# Mutations in a nanobody modelled against RecU

The starting design is a 119-residue nanobody with no reliably predicted position on its target, the Holliday junction resolvase RecU from Geobacillus thermodenitrificans. All structures and binding effects described here are computed, and none has been measured.

Target sequence: MALKYPGGKEYRGNRLNAARQPMAADYANRGMTLEEDLNATNEYYRERGIAVVYKKPTPVQIVRVDYPKRSAAVIKEAYFRQASTTDYNGVYRGKYIDFEAKETKNKTAFPLKNFHAHQIRHMEQVMAHGGICFAILRFSVLNETYLLDAFHLIARWNEQEAGGRKSIPKREIEQYGHYIPLGYQPRIDYISVVEKVYFTV

Starting nanobody: EVQLVESGGGLVQPGGSLTLSCAASGFTVSDGYSAWYRQAPGKKRELVAGILPDGVTLYMDSVKGRFTISRDNAKNSVYLQMNSLRAEDTAVYYCATLARIDGGPRYVWGQGTLVTVSS

A model of the two together, with the target as the first chain:
């Protein structure tokens, strides 16, 4: 959504009391999904030259294609394939960033069943190659969003697979994760958190 | 003056053992998770092992069964016991901790200690 007029740069109207500007909580109460908020946030980052981050394409297996014109193909049948990686990747300040975004209606814990083994293996490989890897976790009923480093997630997921607990308590995510400020532009300012966590010292 | 200082690196023969130490100052090491990374010549830094505040550990497959991470809260230190060392374990080893400092959690990194495994 590019602005169209000279000086019509992306509006920073949450500066104060634009009478028509809703509070951050009001934007979250509009029923937007975590994915919608991230897509809007990532577009803002690209437009402002802050970071280049995209949602990865949904993998499909194409079964049948018709060619009603020589230059046009129409996919008539395809199956969704299981993603082999996490949902988002990009670059910030020359560093590869890779993350998964999940939400839960649970108020006190984040269920580990929301993650799959292939996502965990992918995160391990990103970390092994020096990439920045994390999860963005939303408690949707509470309208709270956190960044949790992939190492923490992987350790708890492995514990679950060995017969341990099936969730990460919210208290643990509050203590060892990183609250992400919510707003209008950007809706989920996770890059400010990435900067603090991964680019200091 | 927040810092991590690694020590214990050196030259060792294949099959030998070393203990790496990581001393923290300016913050409490058990308030966040701690990890050991390594960087071999010409390669990118990679995770080796880590330990959560409650003592749960994670090891990468390449070192599982040979390396043991531990933490001594009284000495504010993290350790890596390396056994059955191989030539491919040759690297600079770095300690890192996700510490709570200056209004928020941040990674703190040490300067590294060299481990050379050769006959």
């Amino acid at each position: 959504m590019a602005l169209k007029y000279p000086g019509g740069k992306e509006y920073r109207g949450n500066r104060l009391n634009a009478a028509r500007q809703p509070m951050a909580a009001d934007y979250a109460n509009r029923g937007m999904t975590l994915e919608e908020d991230l897509n809007a946030t990532n577009e803002y980052y690209r437009e402002r030259g802050i970071a280049v981050v995209y949602k990865k394409p949904t993998p499909v297996q194409i079964v049948r294609v018709d060619y009603p014109k020589r230059s046009a193909a129409v996919i008539k049948e395809a199956y969704f394939r299981q993603a082999s990686t996490t949902d988002y990747n990009g670059v910030y300040r020359g560093k590869y960033i890779d993350f998964e975004a999940k939400e839960t209606k649970n108020k006190t814990a984040f269920p580990l069943k929301n993650f799959h083994a292939h996502q965990i293996r992918h995160m391990e490989q990103v970390m092994a190659h020096g990439g920045i890897c994390f999860a963005i976790l939303r408690f949707s009923v509470l309208n709270e969003t956190y960044l949790l480093d992939a190492f923490h997630l992987i350790a708890r997921w492995n514990e679950q697979e060995a017969g341990g607990r099936k969730s990460i308590p919210k208290r643990e995510i509050e203590q060892y994760g990183h609250y992400i400020p919510l707003g209008y532009q950007p809706r989920i300012d996770y890059i400010s958190v990435v900067e603090k966590v991964y680019f200091t010292v | 003056e927040v810092q991590l200082v690694e020590s214990g690196g050196g030259l060792v023969q294949p099959g030998g053992s070393l203990t790496l130490s990581c001393a923290a100052s300016g913050f409490t090491v058990s308030d966040g998770y701690s990890a050991w990374y390594r960087q071999a010549p010409g390669k990118k830094r990679e995770l080796v092992a880590g330990i959560l505040p409650d003592g749960v550990t994670l090891y990468m497959d390449s070192v599982k069964g040979r390396f043991t991470i531990s933490r001594d809260n009284a000495k504010n230190s993290v350790y890596l016991q390396m056994n059955s060392l191989r030539a491919e374990d040759t690297a600079v080893y770095y300690c890192a901790t996700l510490a709570r400092i200056d209004g928020g959690p941040r990674y703190v990194w040490g300067q590294g200690t060299l481990v050379t495994v050769s006959s």

Residues are numbered sequentially along each chain, without an antibody numbering scheme. Each variant is made from and compared with the baseline, the best design up to that point.

## Variant 1: P53S

Serine replaces the binder's CDR2 proline, which has no assignable contacts while the pose is uncertain. Predicted affinity falls, and P53 stays. The variant cannot be placed reliably either, so no contact explains the loss.

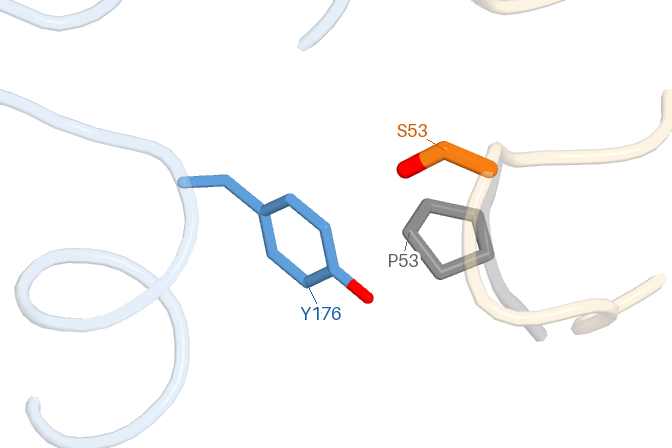
P53S near target Y176, with the old side chain in gray, the new one in orange and the target in blue. Throughout, dashed lines are the polar contacts of just the one model drawn; the discussion ignores those that don't recur across predictions.

## Variant 2: Y33D

The binder's CDR1 tyrosine, also without defined partners, becomes aspartate. Predicted affinity rises sharply, and Y33D enters the baseline. The nanobody now has a defined pose, with D33 lying against target F151 and H152 and hydrogen bonding to H152. A short carboxylate probably suits this helical patch because it can accept a bond from the histidine where a bulky ring fits poorly.

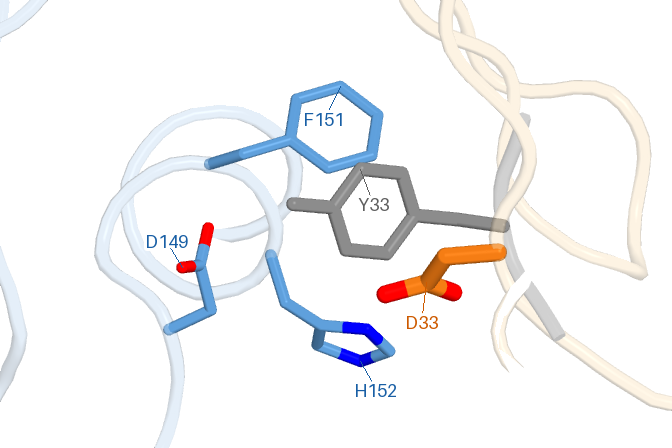
Y33D with target D149, F151 and H152.

## Variant 3: G104S

In the binder's CDR3, a glycine with no consistent target contact becomes serine. This variant is predicted to bind more tightly and becomes the baseline. S104 has no consistent partner either, so contacts do not explain the gain. Replacing glycine may restrict the loop's flexibility.

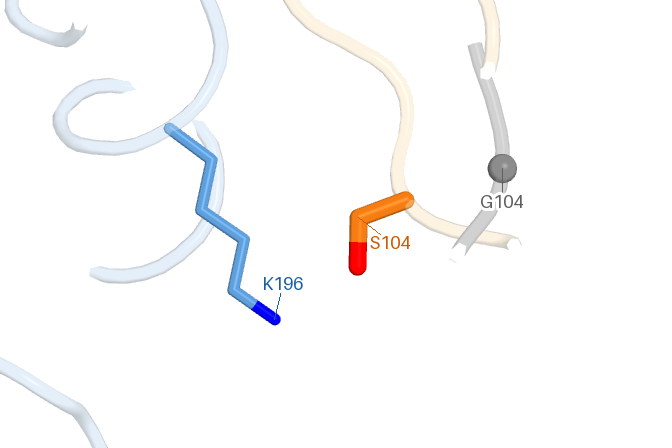
G104S with target K196.

## Variant 4: S34I

Binder S34, in CDR1, only grazes target F151 and is changed to isoleucine. The mutation is expected to hurt and is dropped. I34 still only grazes that ring, while binder A35 loses target F151 and binder L98 loses target H178. Although the backbone of binder D31 gains a hydrogen bond to target Y176, the branched side chain seems to disturb nearby packing.

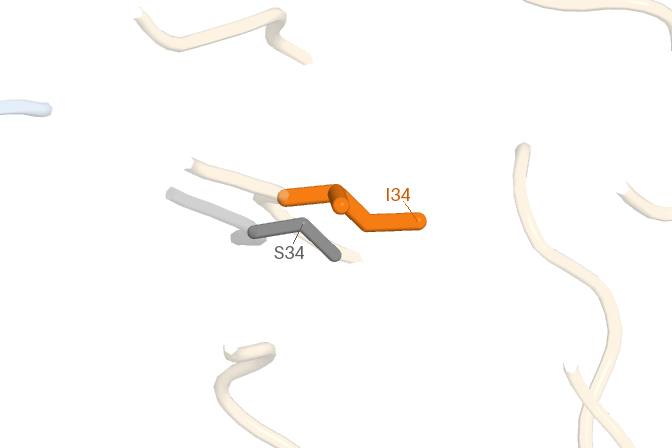
Close-up of S34I, with no target residue near enough to draw.

## Variant 5: D31V

Valine replaces a binder CDR1 aspartate that brushes target Y176. Predicted affinity is about the same, and the baseline keeps D31. V31 skims target Q175 and Y176, while packing elsewhere is both gained and lost. Neither side chain engages the target closely, which may leave valine little surface to bury.

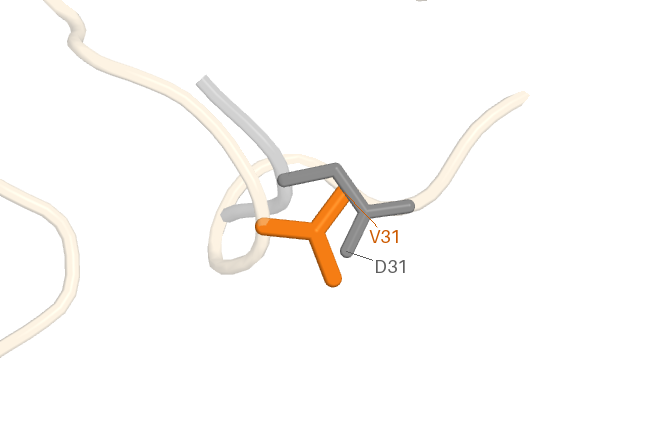
Close-up of D31V, with no target residue in drawing range.

## Variant 6: L98T

Binder L98 in CDR3, which rests against target Y176 and H178, becomes threonine. The result is expected to be a weaker binder, so leucine stays. T98 makes no lasting contact, and packing is also lost between binder A35 and target F151 and between binder Y107 and target V197. Threonine is probably too short and polar to fill the space leucine occupies.

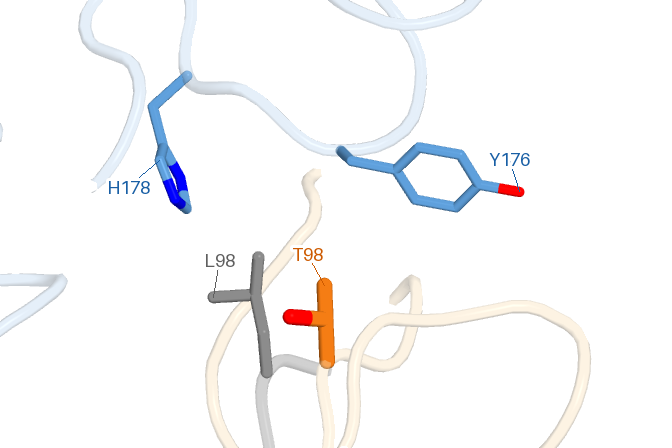
L98T with target Y176 and H178.

## Variant 7: Y107D

Aspartate replaces the binder's CDR3 tyrosine, whose ring lies on target V197 and Y198. Predicted affinity falls steeply, and Y107 is retained. D107 instead touches target A2, and binder A35 and Y37 meet target M1, suggesting a rearrangement involving the target's N terminus. A small charged group is probably a poor substitute for a ring on this largely hydrophobic patch.

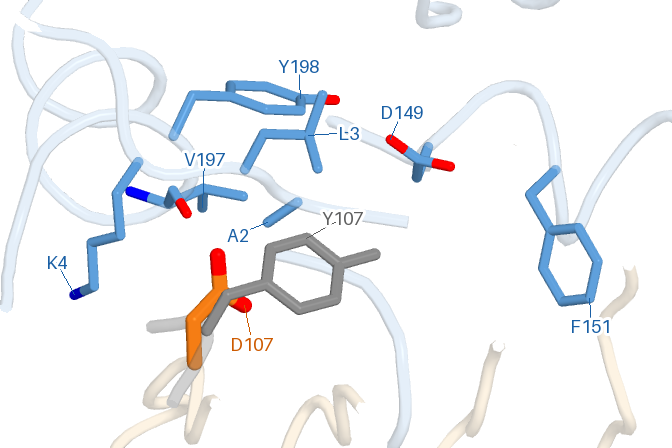
Y107D with target residues including A2, D149, F151, V197 and Y198.

## Variant 8: G32V

Binder G32 in CDR1, in marginal contact with target Y176, becomes valine. The mutation is expected to help and joins Y33D and G104S in the baseline. V32 has no steady partner itself, but binder S104 gains a hydrogen bond to target H178, and binder L98 shifts from target H178 to D149. Valine may act indirectly by shaping the loops. The gain comes despite binder D54 approaching the similarly charged target E159.

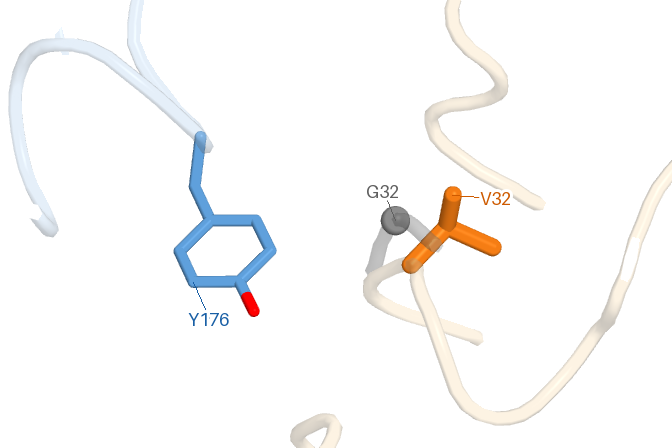
G32V with target Y176.

## Variant 9: P53W

Binder P53 now sits against target Y176, and tryptophan takes its place. Predicted affinity hardly moves, so proline remains. W53 keeps the same partner. The like-charge pairing of binder D54 with target E159 disappears, but so does the packing of binder V56 on target A155 and of binder S104 on target H178. These changes may offset one another.

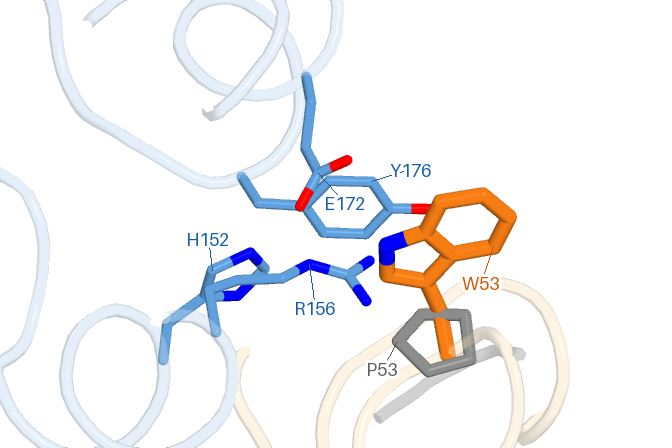
P53W, with the old binder laid onto the new pose, beside target H152, R156, E172 and Y176.

## Variant 10: D33Y

Binder D33, which contacts target F151 and hydrogen bonds to target H152, reverts to tyrosine. The variant is predicted to bind far more weakly and is set aside. It no longer has a dependable pose. Even with V32 and S104 present in the binder, the interface appears to rely on the aspartate as an anchor.

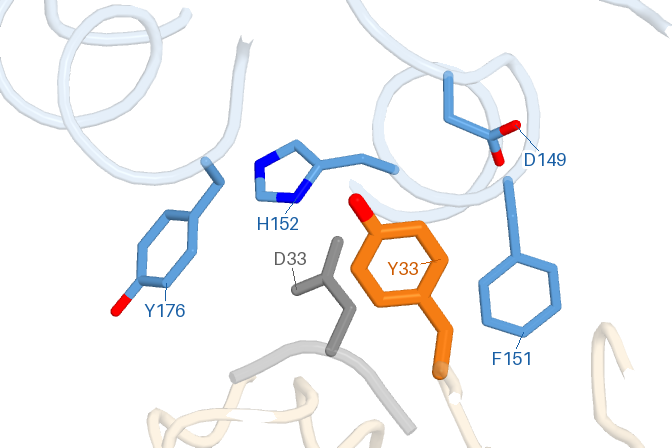
D33Y with target D149, F151, H152 and Y176.

## Variant 11: L52Y

Tyrosine replaces binder L52, a CDR2 residue nestled among target F151, H152, A155 and R156. A large fall in predicted affinity follows, and leucine stays. The variant cannot be placed with confidence. Leucine probably fits closely between turns of this target helix, leaving little room for a longer, rigid aromatic side chain.

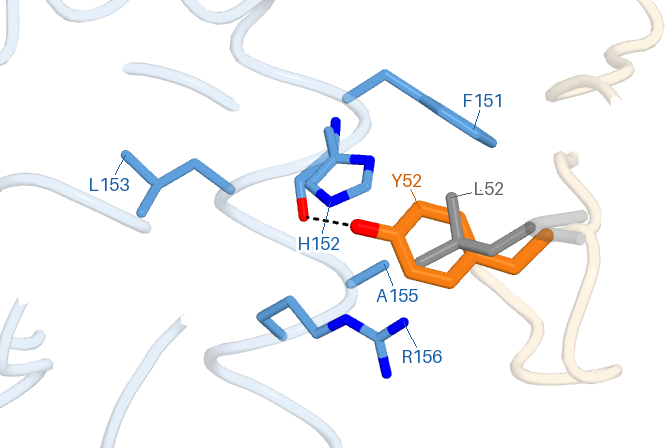
L52Y with target F151, H152, L153, A155 and R156.

## Variant 12: V56G

Binder V56 in CDR2 covers target A155 and is changed to glycine. This is expected to be a much weaker binder, so V56 is kept. G56 only brushes target E159, and in CDR3, binder S104 loses its hydrogen bond and packing with target H178. Removing a hydrophobic contact and loosening the backbone probably cost more than the new hydrogen bonds elsewhere return.

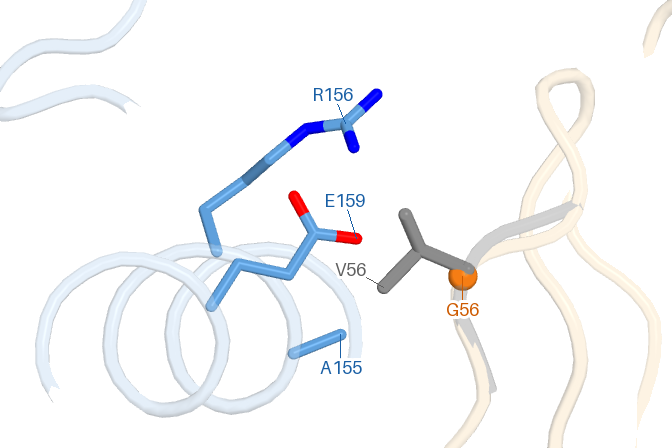
V56G with target A155, R156 and E159.

## Variant 13: Y107F

Phenylalanine removes the hydroxyl from binder Y107, which in this baseline hydrogen bonds to target D149 and lies against target D149, V197 and Y198. Predicted affinity falls, and tyrosine remains. F107 preserves the packing and a backbone hydrogen bond with target V197, but loses the bond to D149. The salt bridge from binder D61 to target R121 also goes. Together with the larger loss for Y107D on an earlier baseline, this suggests that both ring and hydroxyl contribute.

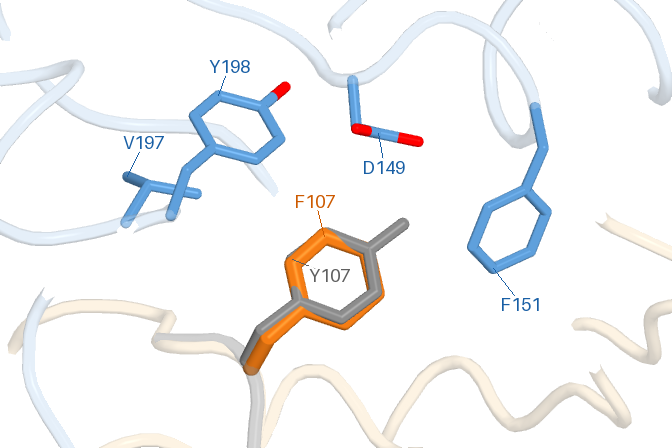
Y107F with target D149, F151, V197 and Y198.

## Variant 14: D33H

Histidine replaces binder D33 at its contact with target F151 and H152. The mutation is expected to hurt badly and is not kept. H33 lies against target D149 and F151 with no bond to H152, and binder framework residue L47 loses its hold on target M127. Like tyrosine, histidine is larger than aspartate and lacks its negative charge, so either size or charge could be responsible.

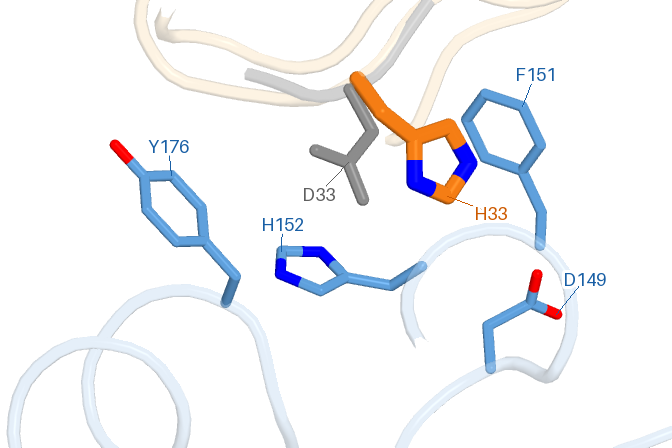
D33H with target D149, F151, H152 and Y176.

## Variant 15: D31V

Binder D31, still just touching target Y176, again becomes valine, this time beside binder V32. The variant is predicted to bind more weakly, and aspartate stays. V31 makes the same faint contact, but binder L47 trades its packing and backbone bond with target M127 for packing on target F151. Local contacts do not explain why a previously neutral mutation now costs something; its effect may depend on the neighboring valine.

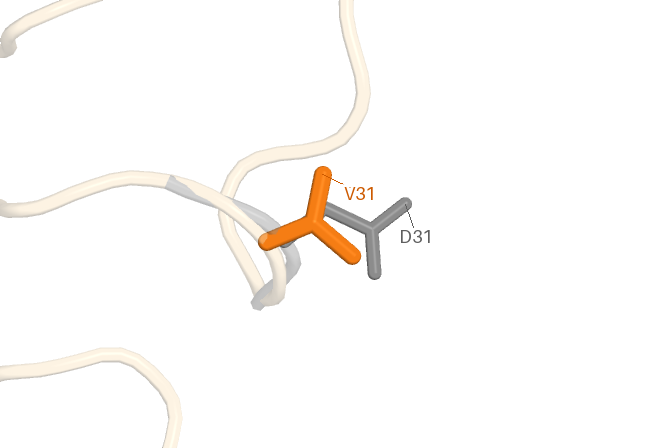
Close-up of D31V, with no target residue close enough to show.

## Variant 16: P53F

Phenylalanine replaces binder P53 against target Y176. Predicted affinity is essentially unchanged, and the baseline stands. F53 reaches target H152 and E172 as well as Y176, but binder D33 loses its packing on target H152 and binder D61 loses its salt bridge to target R121. As with tryptophan, an aromatic ring seems to be accommodated at the expense of other contacts.

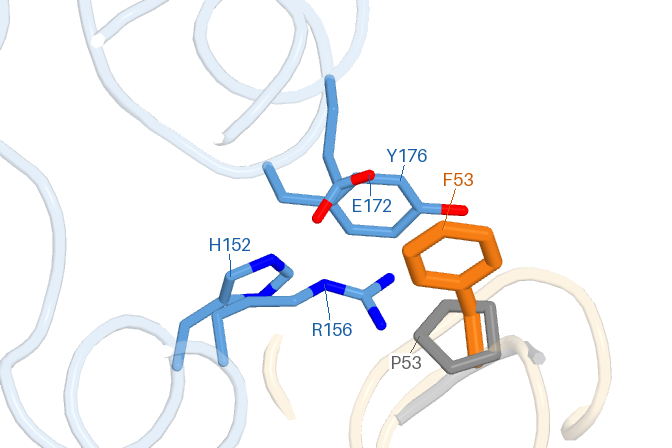
P53F with target H152, R156, E172 and Y176.

## Variant 17: R106Q

Binder R106 in CDR3, lying along target K196 and T200, becomes glutamine. The variant is expected to bind about as well as the baseline and is not adopted. Q106 still touches target K196 and forms a hydrogen bond to target T200. The positive charge appears dispensable, which is plausible beside a target lysine.

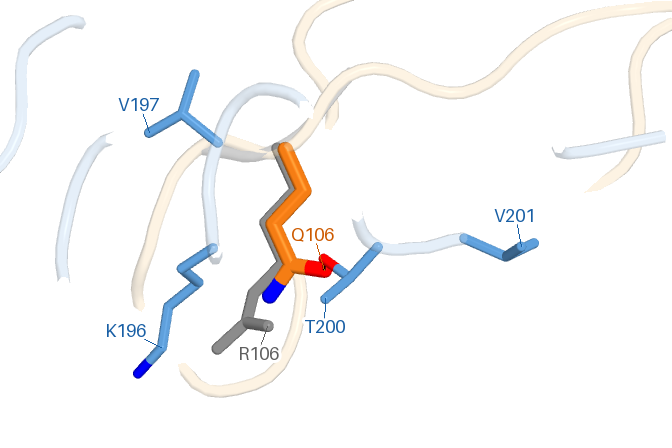
R106Q with target K196, V197, T200 and V201.

## Variant 18: P105S

Serine replaces binder P105, a CDR3 residue seated on target Y176, G177 and H178, where a helix gives way to a loop. Predicted affinity falls sharply, so proline is retained. S105 makes only glancing contact with target H178 and K196, and binder S104 loses its hydrogen bond to H178. Proline probably supplies both a nonpolar surface and a backbone constraint that positions its neighbor.

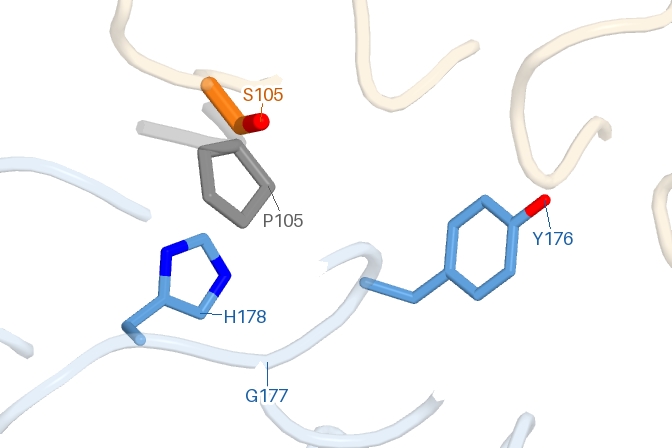
P105S with target Y176, G177 and H178.

## Variant 19: R100K

Binder R100 in CDR3, which hydrogen bonds to the backbone of target Q175, becomes lysine. Predicted affinity holds roughly level, and arginine stays. K100 makes the same bond and also rests against Q175. Either long, basic side chain seems able to serve as the donor.

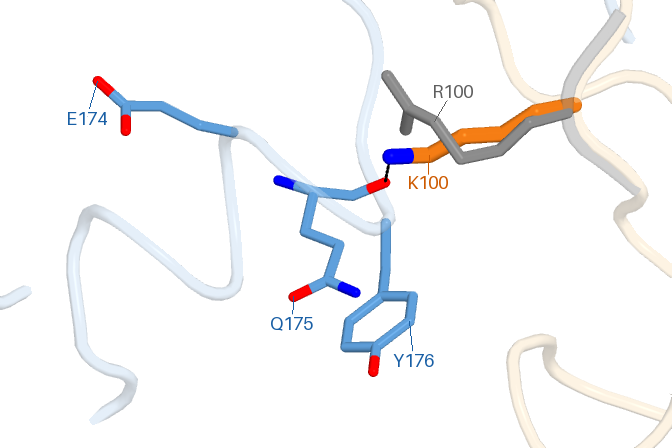
R100K with target E174, Q175 and Y176.

## The design with G32V, Y33D and G104S

The best design overall is variant 8, which carries these three mutations. It has a confidently modelled interface and is predicted to bind far more tightly than the starting nanobody.

Final sequence: EVQLVESGGGLVQPGGSLTLSCAASGFTVSDVDSAWYRQAPGKKRELVAGILPDGVTLYMDSVKGRFTISRDNAKNSVYLQMNSLRAEDTAVYYCATLARIDGSPRYVWGQGTLVTVSS

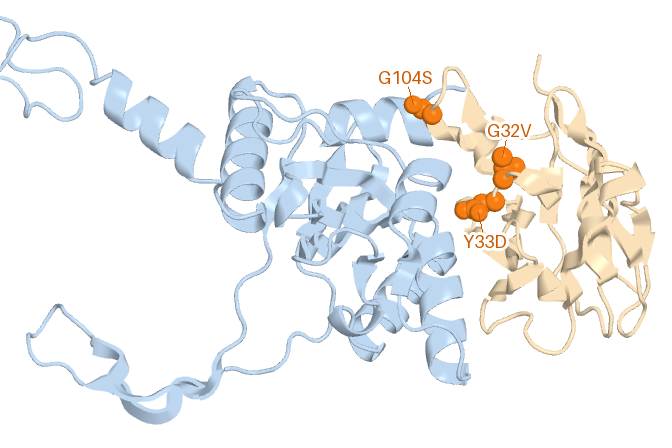
The whole final complex, with the target in pale blue, the binder in pale orange and the side chains that differ from the start as orange spheres.

## What RecU wants from a binder

On the target helix spanning F151 to R156, the predictions favor compact side chains: aspartate at binder position 33 to bond with target H152, leucine at 52 to fit against the helix, and valine at 56 to cover target A155. In the binder's CDR3, they favor proline at 105 against target Y176 to H178, leucine at 98, and tyrosine at 107, with its ring on target V197 and Y198 and its hydroxyl bonded to target D149. Valine at binder position 32 and serine at 104 are both preferred to glycine, possibly through loop shape, and S104 ends up bonded to target H178.

The modelled interface also uses the framework, with binder L47 on target M127 and binder D61 paired with target R121. In CDR2, binder D54 forms a salt bridge with target R156 but sits near target E159. None of these positions is mutated here, so their contributions remain untested.

The binder tolerates aromatic residues at 53, lysine at 100 and glutamine at 106, without predicted gain. The predictions argue against bulky rings at 33 or 52, removing the side chain at 56, small polar replacements at 98 or 105, and losing either the ring or the hydroxyl at 107. They also disfavor isoleucine at 34 and, once V32 is present, valine at 31, even though both positions make little direct contact with the target.